# Designing a nanobody against a DRTGG domain protein

The target was a bacterial DRTGG domain protein, of which the sequence used here may represent a single domain. Its site was a surface of short strand segments bordered by helices and loops.

Target sequence: MKVSEICSLIEGVVVIGESRLDDEVEYAFASDLMSDVLTVKIQNFILLTGLCNIQSVRTAEMSDVPYMIVCRNKQVTPDMLEIAEESNIVIICTQYSLFRCAGLLYSNGLKPVY

The binder was a 118-residue nanobody, numbered sequentially along the chain rather than by an antibody convention.

Starting nanobody: EVQLVESGGGLVQPGGSLRLSCAASGYTVDDANNGWYRQAPGKGREFVAAITADGGTFYADSVKGRFTISRDNSKNTVYLQMNSLRAEDTAVYYCAAVIRGKYVKLYWGQGTQVTVSS

A model of the two together, with the target as the first chain:
Amino acid sequence: MKVSEICSLIEGVVVIGESRLDDEVEYAFASDLMSDVLTVKIQNFILLTGLCNIQSVRTAEMSDVPYMIVCRNKQVTPDMLEIAEESNIVIICTQYSLFRCAGLLYSNGLKPVY
Amino acid sequence: EVQLVESGGGLVQPGGSLRLSCAASGYTVDDANNGWYRQAPGKGREFVAAITADGGTFYADSVKGRFTISRDNSKNTVYLQMNSLRAEDTAVYYCAAVIRGKYVKLYWGQGTQVTVSS
């Protein structure tokens, strides 16, 4: 599924990383616990989180996961954008909850990491 | 105060063309990421096109080759040229801006109706 299609499915807004919109993503991982994200062994997944801070973007950077959905209309900070821009990470914001985003993506063919 | 005002919507026949305008105030369009989203009746809002501060352009697959996003920095305006219009393009079209400040803020216009009907 293309990142642009994922964005539309969750009624998201692209905050940064528009060059990633044509990328294909097969897997999704939903977590507010960044230590769990660091243990995921595959790299081609989209991260769904309600955690909107510099740590969540640094975790995506460290895991080489360039796709993030930030749930519940959380506000992205300039520090987060700096990291995302440098590492070419797409950030999509949505008003939907973590569960609703996960459900929509799973029901529409994204695979669980485990 | 940031404001986005869309114009150029209307009724058009299939295969026709429209040009949407988004007049921006309170920021400079080449200092922000600007985009177009649309919402058809009974459906969720979907991504259409984006233009980044550095001038890169990006499109949803459903509109590639038919729609062109552009901007005129002297008029502080973002455009969406829509060609080869189809019935499925019928929606309210919204201009959006992503502006950096203390927090990243999202601004929306009021929307302009596009109706493609024979």

The target's strand from Val13 to Ile16 offered a hydrophobic surface, with Glu18, Ser19 and Asp22 in one neighboring region and Gln75 to Glu85 in another. The nanobody met this site with its three binding loops, CDR1 to CDR3, and with its framework. Each design was made from, and compared with, the best one so far, called the parent. All structures, and all gains, losses and ties, came from computation rather than measurement.

## 1. V98I

The binder's Val98, in CDR3, rested against Val15 of the target's strand. Lengthening it to isoleucine was predicted to weaken binding. Ile98 reached target Val13 as well as Val15, so the contacts did not explain the loss, though the extra carbon may have fitted awkwardly. Valine stayed.

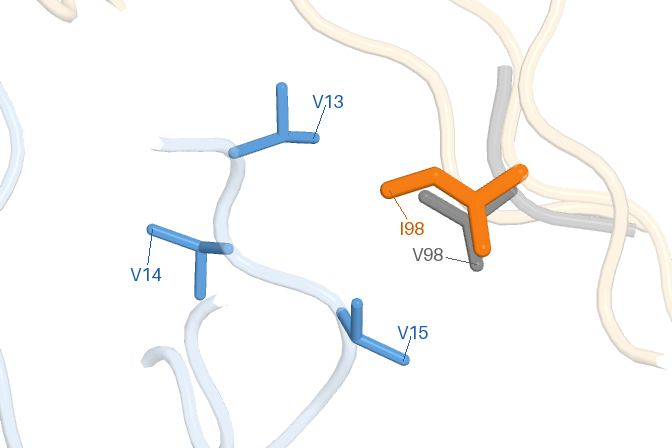
V98I beside target Val13, Val14 and Val15, with the old side chain gray, the new one orange and the target's residues blue. In every panel, a dashed line is a polar contact in that particular model; some don't hold up in repeat predictions, and the text doesn't count them.

## 2. F58S, R100I and Y103V

The binder's Phe58, in CDR2, lay against target Glu18 and Ser19. In CDR3, Arg100 touched target Leu81 and formed a salt bridge with Glu85, while Tyr103 grazed Gln75, Val76 and Pro78. Replacing all three gave a much poorer predicted binder. No reliable bound arrangement emerged. Two aromatic rings and a charge had gone together, so no single replacement could be blamed.

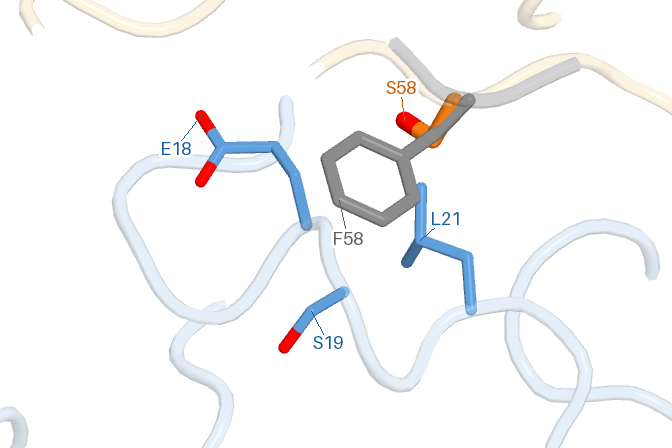
F58S with target Glu18, Ser19 and Leu21.

## 3. N33T

Asn33, in the binder's CDR1, made a hydrogen bond to target Glu18. With threonine there, the nanobody was predicted to bind more weakly. Thr33 only brushed Glu18. Threonine can also donate a hydrogen bond, but its shorter reach probably left the hydroxyl poorly placed. The parent was kept.

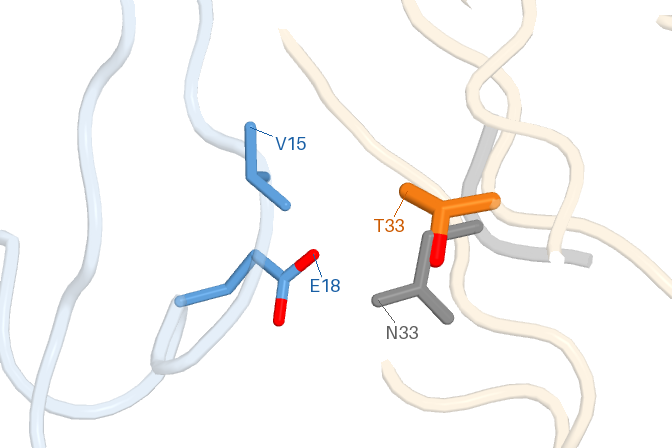
N33T with target Val15 and Glu18.

## 4. F58M, R100L and G101P

This design replaced the binder's ring beside target Glu18 and Ser19, its arginine at Leu81 and Glu85, and CDR3's Gly101, which lightly touched Pro78. The combination was predicted to weaken binding greatly, and the complex could not be modelled with confidence. Leucine cannot form a salt bridge and proline restricts a loop that glycine leaves flexible, but these possible costs could not be separated from losing the ring.

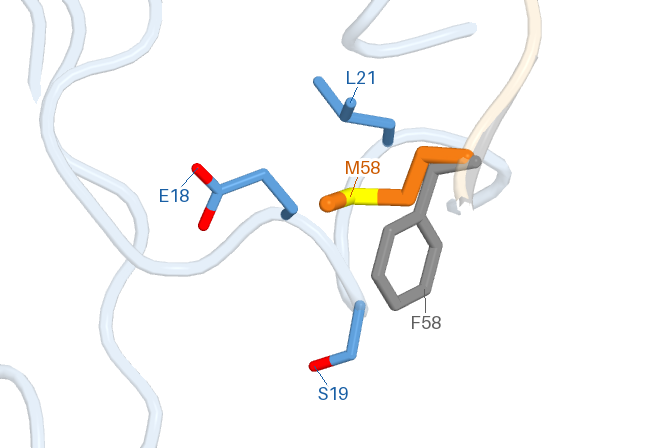
F58M with target Glu18, Ser19 and Leu21, the variant laid onto the parent's pose.

## 5. F58L

Here the binder's Phe58, lying on target Glu18 and Ser19, was replaced alone. The leucine version was a far poorer predicted binder, with no dependable placement on the target. Hydrophobicity by itself was evidently insufficient. A flat ring probably covered this surface in a way that a branched side chain could not. Phenylalanine remained.

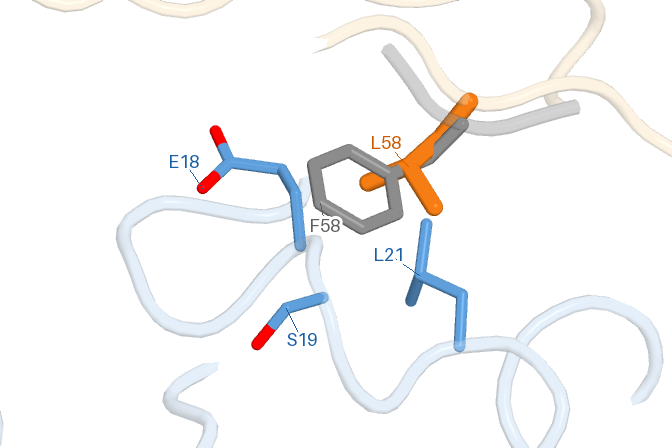
F58L with target Glu18, Ser19 and Leu21.

## 6. L106M

The binder's Leu106, late in CDR3, sat against target Val13. Methionine left predicted binding essentially unchanged. Met106 kept the same contact, suggesting that either of these similarly sized nonpolar side chains could cover the valine. With nothing gained, the parent retained leucine.

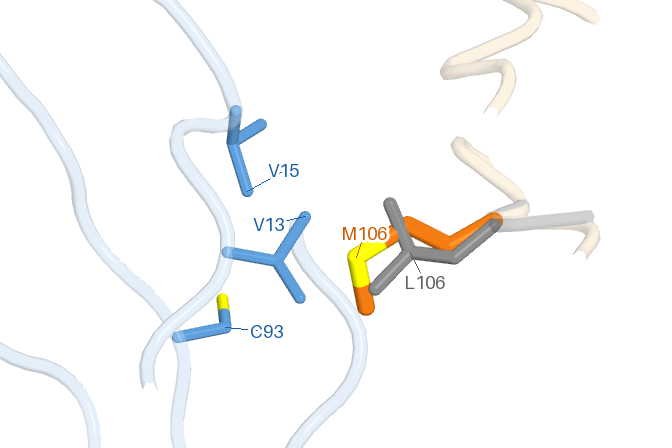
L106M with target Val13, Val15 and Cys93.

## 7. F58I, V98G and Y103I

The replaced binder residues were Phe58, on target Glu18 and Ser19; Val98, on Val15; and Tyr103, at the fringe of Gln75, Val76 and Pro78. The resulting nanobody was predicted to bind far more weakly, and its position on the target was uncertain. Losing the ring may have been enough, as in design 5, although glycine also left no side chain to cover Val15.

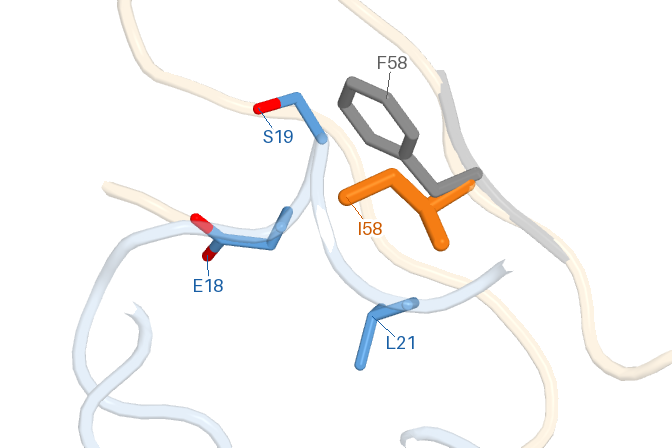
F58I with target Glu18, Ser19 and Leu21, the variant laid onto the parent's pose.

## 8. Y59N, V98L and Y103A

The binder's Tyr59, in CDR2, had only a glancing contact with target Asp22. It was replaced along with Val98, on target Val15, and Tyr103, near Gln75, Val76 and Pro78. Together the replacements were predicted to weaken binding sharply. No trustworthy complex was obtained, even with Phe58 intact. Leucine may have crowded position 98, but either tyrosine replacement could also have contributed. The parent stood.

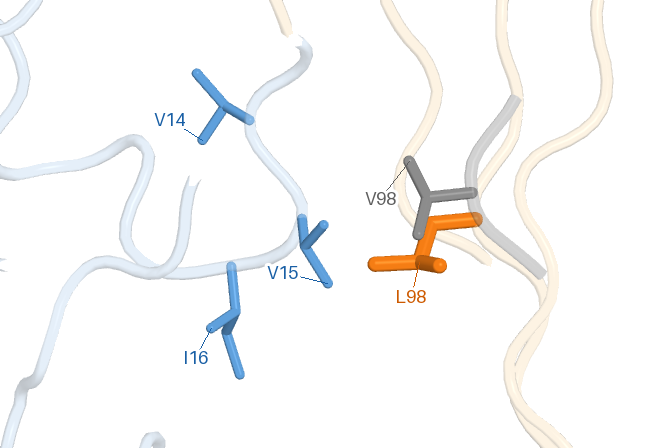
V98L with target Val14, Val15 and Ile16.

## 9. F58Y and K105R

A hydroxyl was added to the binder's ring at position 58, against target Glu18 and Ser19. Lys105, a CDR3 residue with no persistent target contact, became arginine. This design was a better predicted binder and became the parent.

Tyr58 preserved both contacts, and Arg105 just reached target Gln75. Tyrosine may suit these polar surroundings because it keeps the flat ring while adding a polar tip. However, no new hydrogen bond appeared, and neither replacement was tested alone.

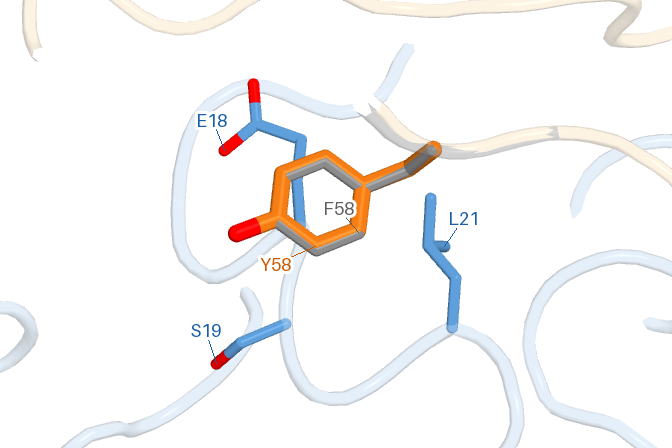
F58Y with target Glu18, Ser19 and Leu21.

## 10. Y58M, R100S and L106P

Three contacting binder residues changed: Tyr58 at target Glu18 and Ser19, Arg100 at Leu81 and Glu85, and Leu106 at Val13. The design was predicted to bind much more weakly and was discarded.

Met58 extended its contacts to target Leu21 and Asp22, and Pro106 still met Val13. Ser100, however, lost the salt bridge and only skimmed Pro78 and Leu81, while the binder's framework Glu46 lost contact with target Ser8. Methionine's wider reach apparently did not offset the combined losses.

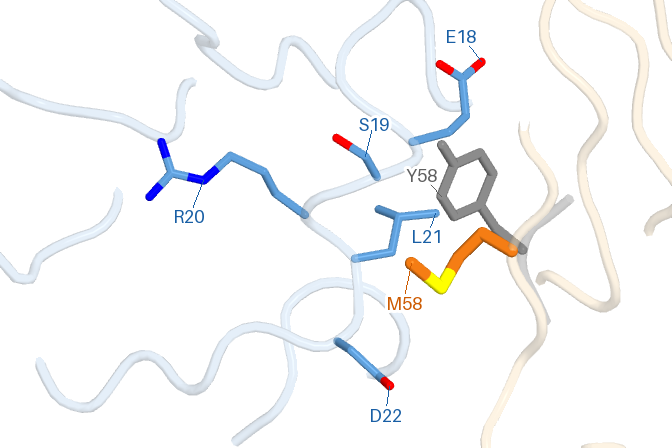
Y58M with target Glu18, Ser19, Arg20, Leu21 and Asp22.

## 11. N33P

Proline took the place of the binder's Asn33, the hydrogen-bond partner of target Glu18. The result was a poorer predicted binder, so asparagine stayed. Pro33 made only faint contact with target Val15 and Glu18. Proline has no hydrogen-bond donor, and, as with threonine, the missing bond was the likely cost.

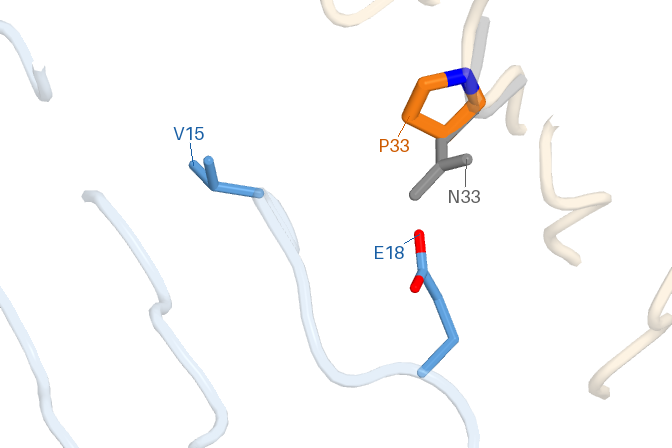
N33P with target Val15 and Glu18.

## 12. A50L and R100E

The binder's Ala50, in CDR2, scarcely touched target Glu18, whereas Arg100 engaged Leu81 and Glu85. Enlarging the first and reversing the charge of the second was predicted to weaken binding severely. No convincing bound structure was found. Glu100 would be expected to repel target Glu85, and Leu50 might have crowded Glu18, but their effects were not separable.

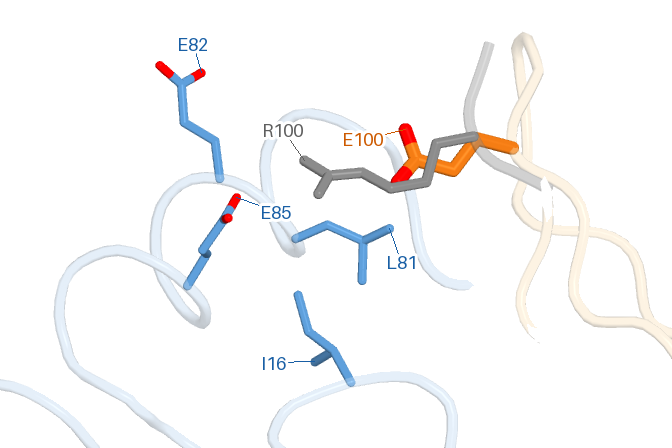
R100E with target Ile16, Leu81, Glu82 and Glu85.

## 13. R100Y

The binder's Arg100, with its contact to target Leu81 and salt bridge to Glu85, was now replaced by itself. Tyrosine made a far poorer predicted binder. Tyr100 still lay against Leu81 and even formed a hydrogen bond to the backbone of target Val15, but the salt bridge was gone. The positive charge therefore seemed important, consistent with every earlier replacement here. Arginine was retained.

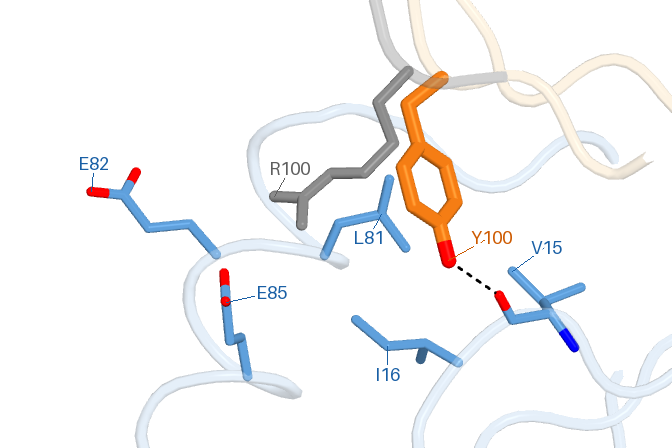
R100Y with target Val15, Ile16, Leu81, Glu82 and Glu85.

## 14. Y103T

In the current parent, the binder's Tyr103 did little more than graze target Pro78. Its replacement by threonine was predicted to strengthen binding and was carried forward.

Thr103 settled against target Gln75, and the neighboring binder residue Val104 gained contact with Thr77. A small polar side chain may have let CDR3 sit closer to this target loop. Valine, isoleucine and alanine had appeared here only alongside other replacements, so those designs said little about position 103 itself.

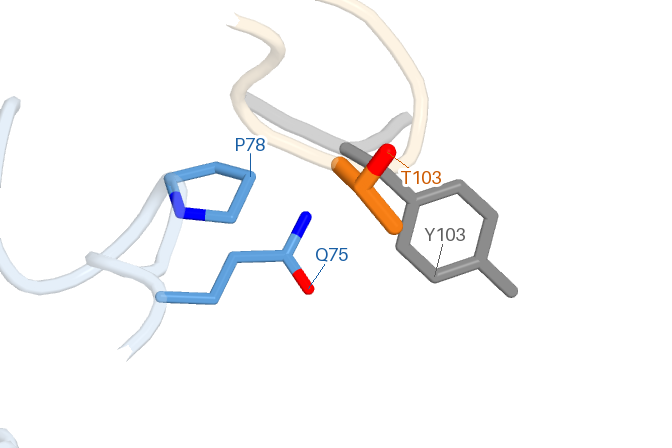
Y103T with target Gln75 and Pro78.

## 15. D30S, N34H and K102E

The binder's Asp30 and Asn34, both in CDR1, had no lasting contact with the target, and Lys102 in CDR3 only brushed target Pro78. With all three replaced, the nanobody was predicted to bind more tightly, and it became the parent.

Ser30 and His34 still made no regular contact, and Glu102 remained marginal at Pro78. The contacts did not account for the gain. An effect on loop shape was possible, but no one replacement could be credited.

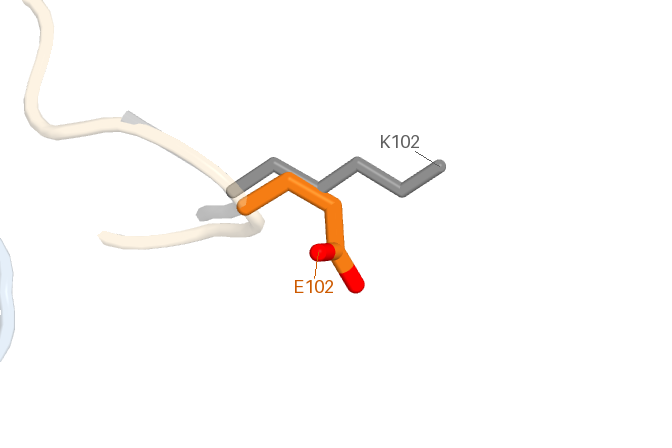
K102E, with no target residue close enough to be drawn.

## 16. N33K and L106E

Two charges were introduced into the binder: at Asn33, which touched and hydrogen-bonded to target Glu18, and at Leu106, which covered Val13. The pair was predicted to weaken binding and was not kept.

Lys33 formed a salt bridge with Glu18 and touched target Ile16, while Glu106 stayed against Val13. The binder's Val104 gained a backbone hydrogen bond with target Val76 but lost contact with Thr77. Placing a carboxylate on a hydrophobic surface may have been costly, or lysine may have fitted less well than asparagine despite its salt bridge.

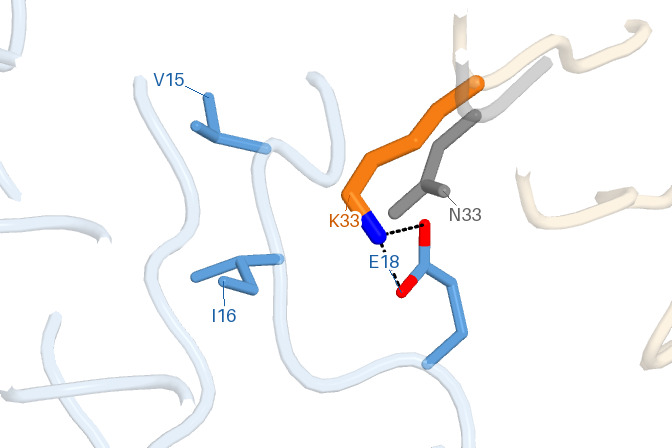
N33K with target Val15, Ile16 and Glu18.

## 17. Y58R

Arginine replaced the binder's Tyr58, which lay over target Glu18 and Ser19. This nanobody was predicted to bind more weakly than the parent.

Arg58 touched target Ser19 and Leu21, hydrogen-bonded to the Ser19 backbone and formed a salt bridge with Asp22. It no longer covered Glu18, however, and the binder's Asp61 came near the like-charged target Glu5. The new polar interactions apparently could not make up for the aromatic ring.

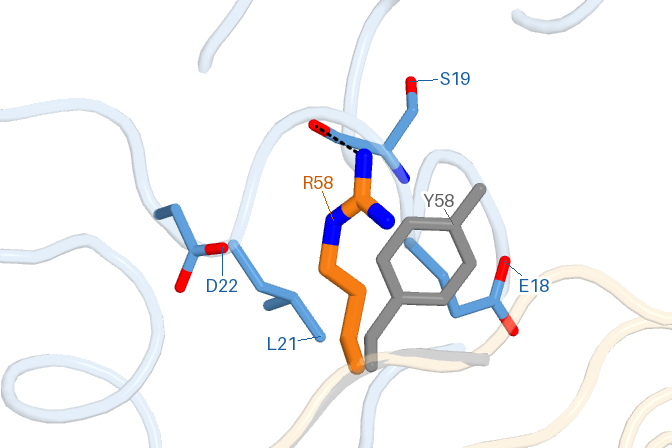
Y58R with target Glu18, Ser19, Leu21 and Asp22.

## The final design and what the target favors

The best design overall was design 15, carrying D30S, N34H, F58Y, K102E, Y103T and K105R. It was a far better predicted binder than the starting nanobody, and its interface was modelled with confidence.

Final nanobody: EVQLVESGGGLVQPGGSLRLSCAASGYTVSDANHGWYRQAPGKGREFVAAITADGGTYYADSVKGRFTISRDNSKNTVYLQMNSLRAEDTAVYYCAAVIRGETVRLYWGQGTQVTVSS

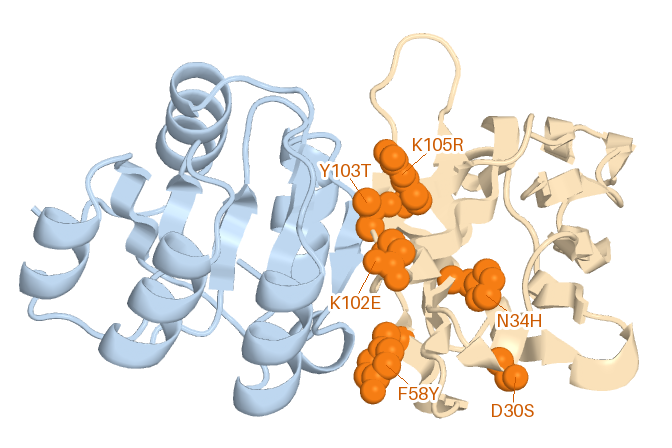
The whole final complex, with the target pale blue, the binder pale orange and the side chains that differ from the start as orange spheres.

The predictions favored an aromatic ring at binder position 58, over target Glu18 and Ser19, and arginine at 100, spanning Leu81 and Glu85. They preferred asparagine at 33 to hydrogen-bond with Glu18. On the target's strand, a compact valine at 98 suited Val15, and leucine or methionine at 106 suited Val13. Threonine at 103 fitted beside Gln75, with Val104 covering target Val76 to Pro78 and Leu81.

The framework also carried contacts, though none was tested by replacement. The binder's Tyr37 and Trp108 lay on target Val13, and Phe47 on Ser4 and Leu21. Tyr37 and Arg45 hydrogen-bonded to the target's backbone, while Asp61 and Lys64 paired with target Lys2 and Asp22, respectively.

The predictions argued against removing the ring at 58, the positive charge at 100 or the asparagine at 33, against enlarging 98 and, less certainly, against an acid at 106. Extra contacts seemed worth little when they came at the expense of these features.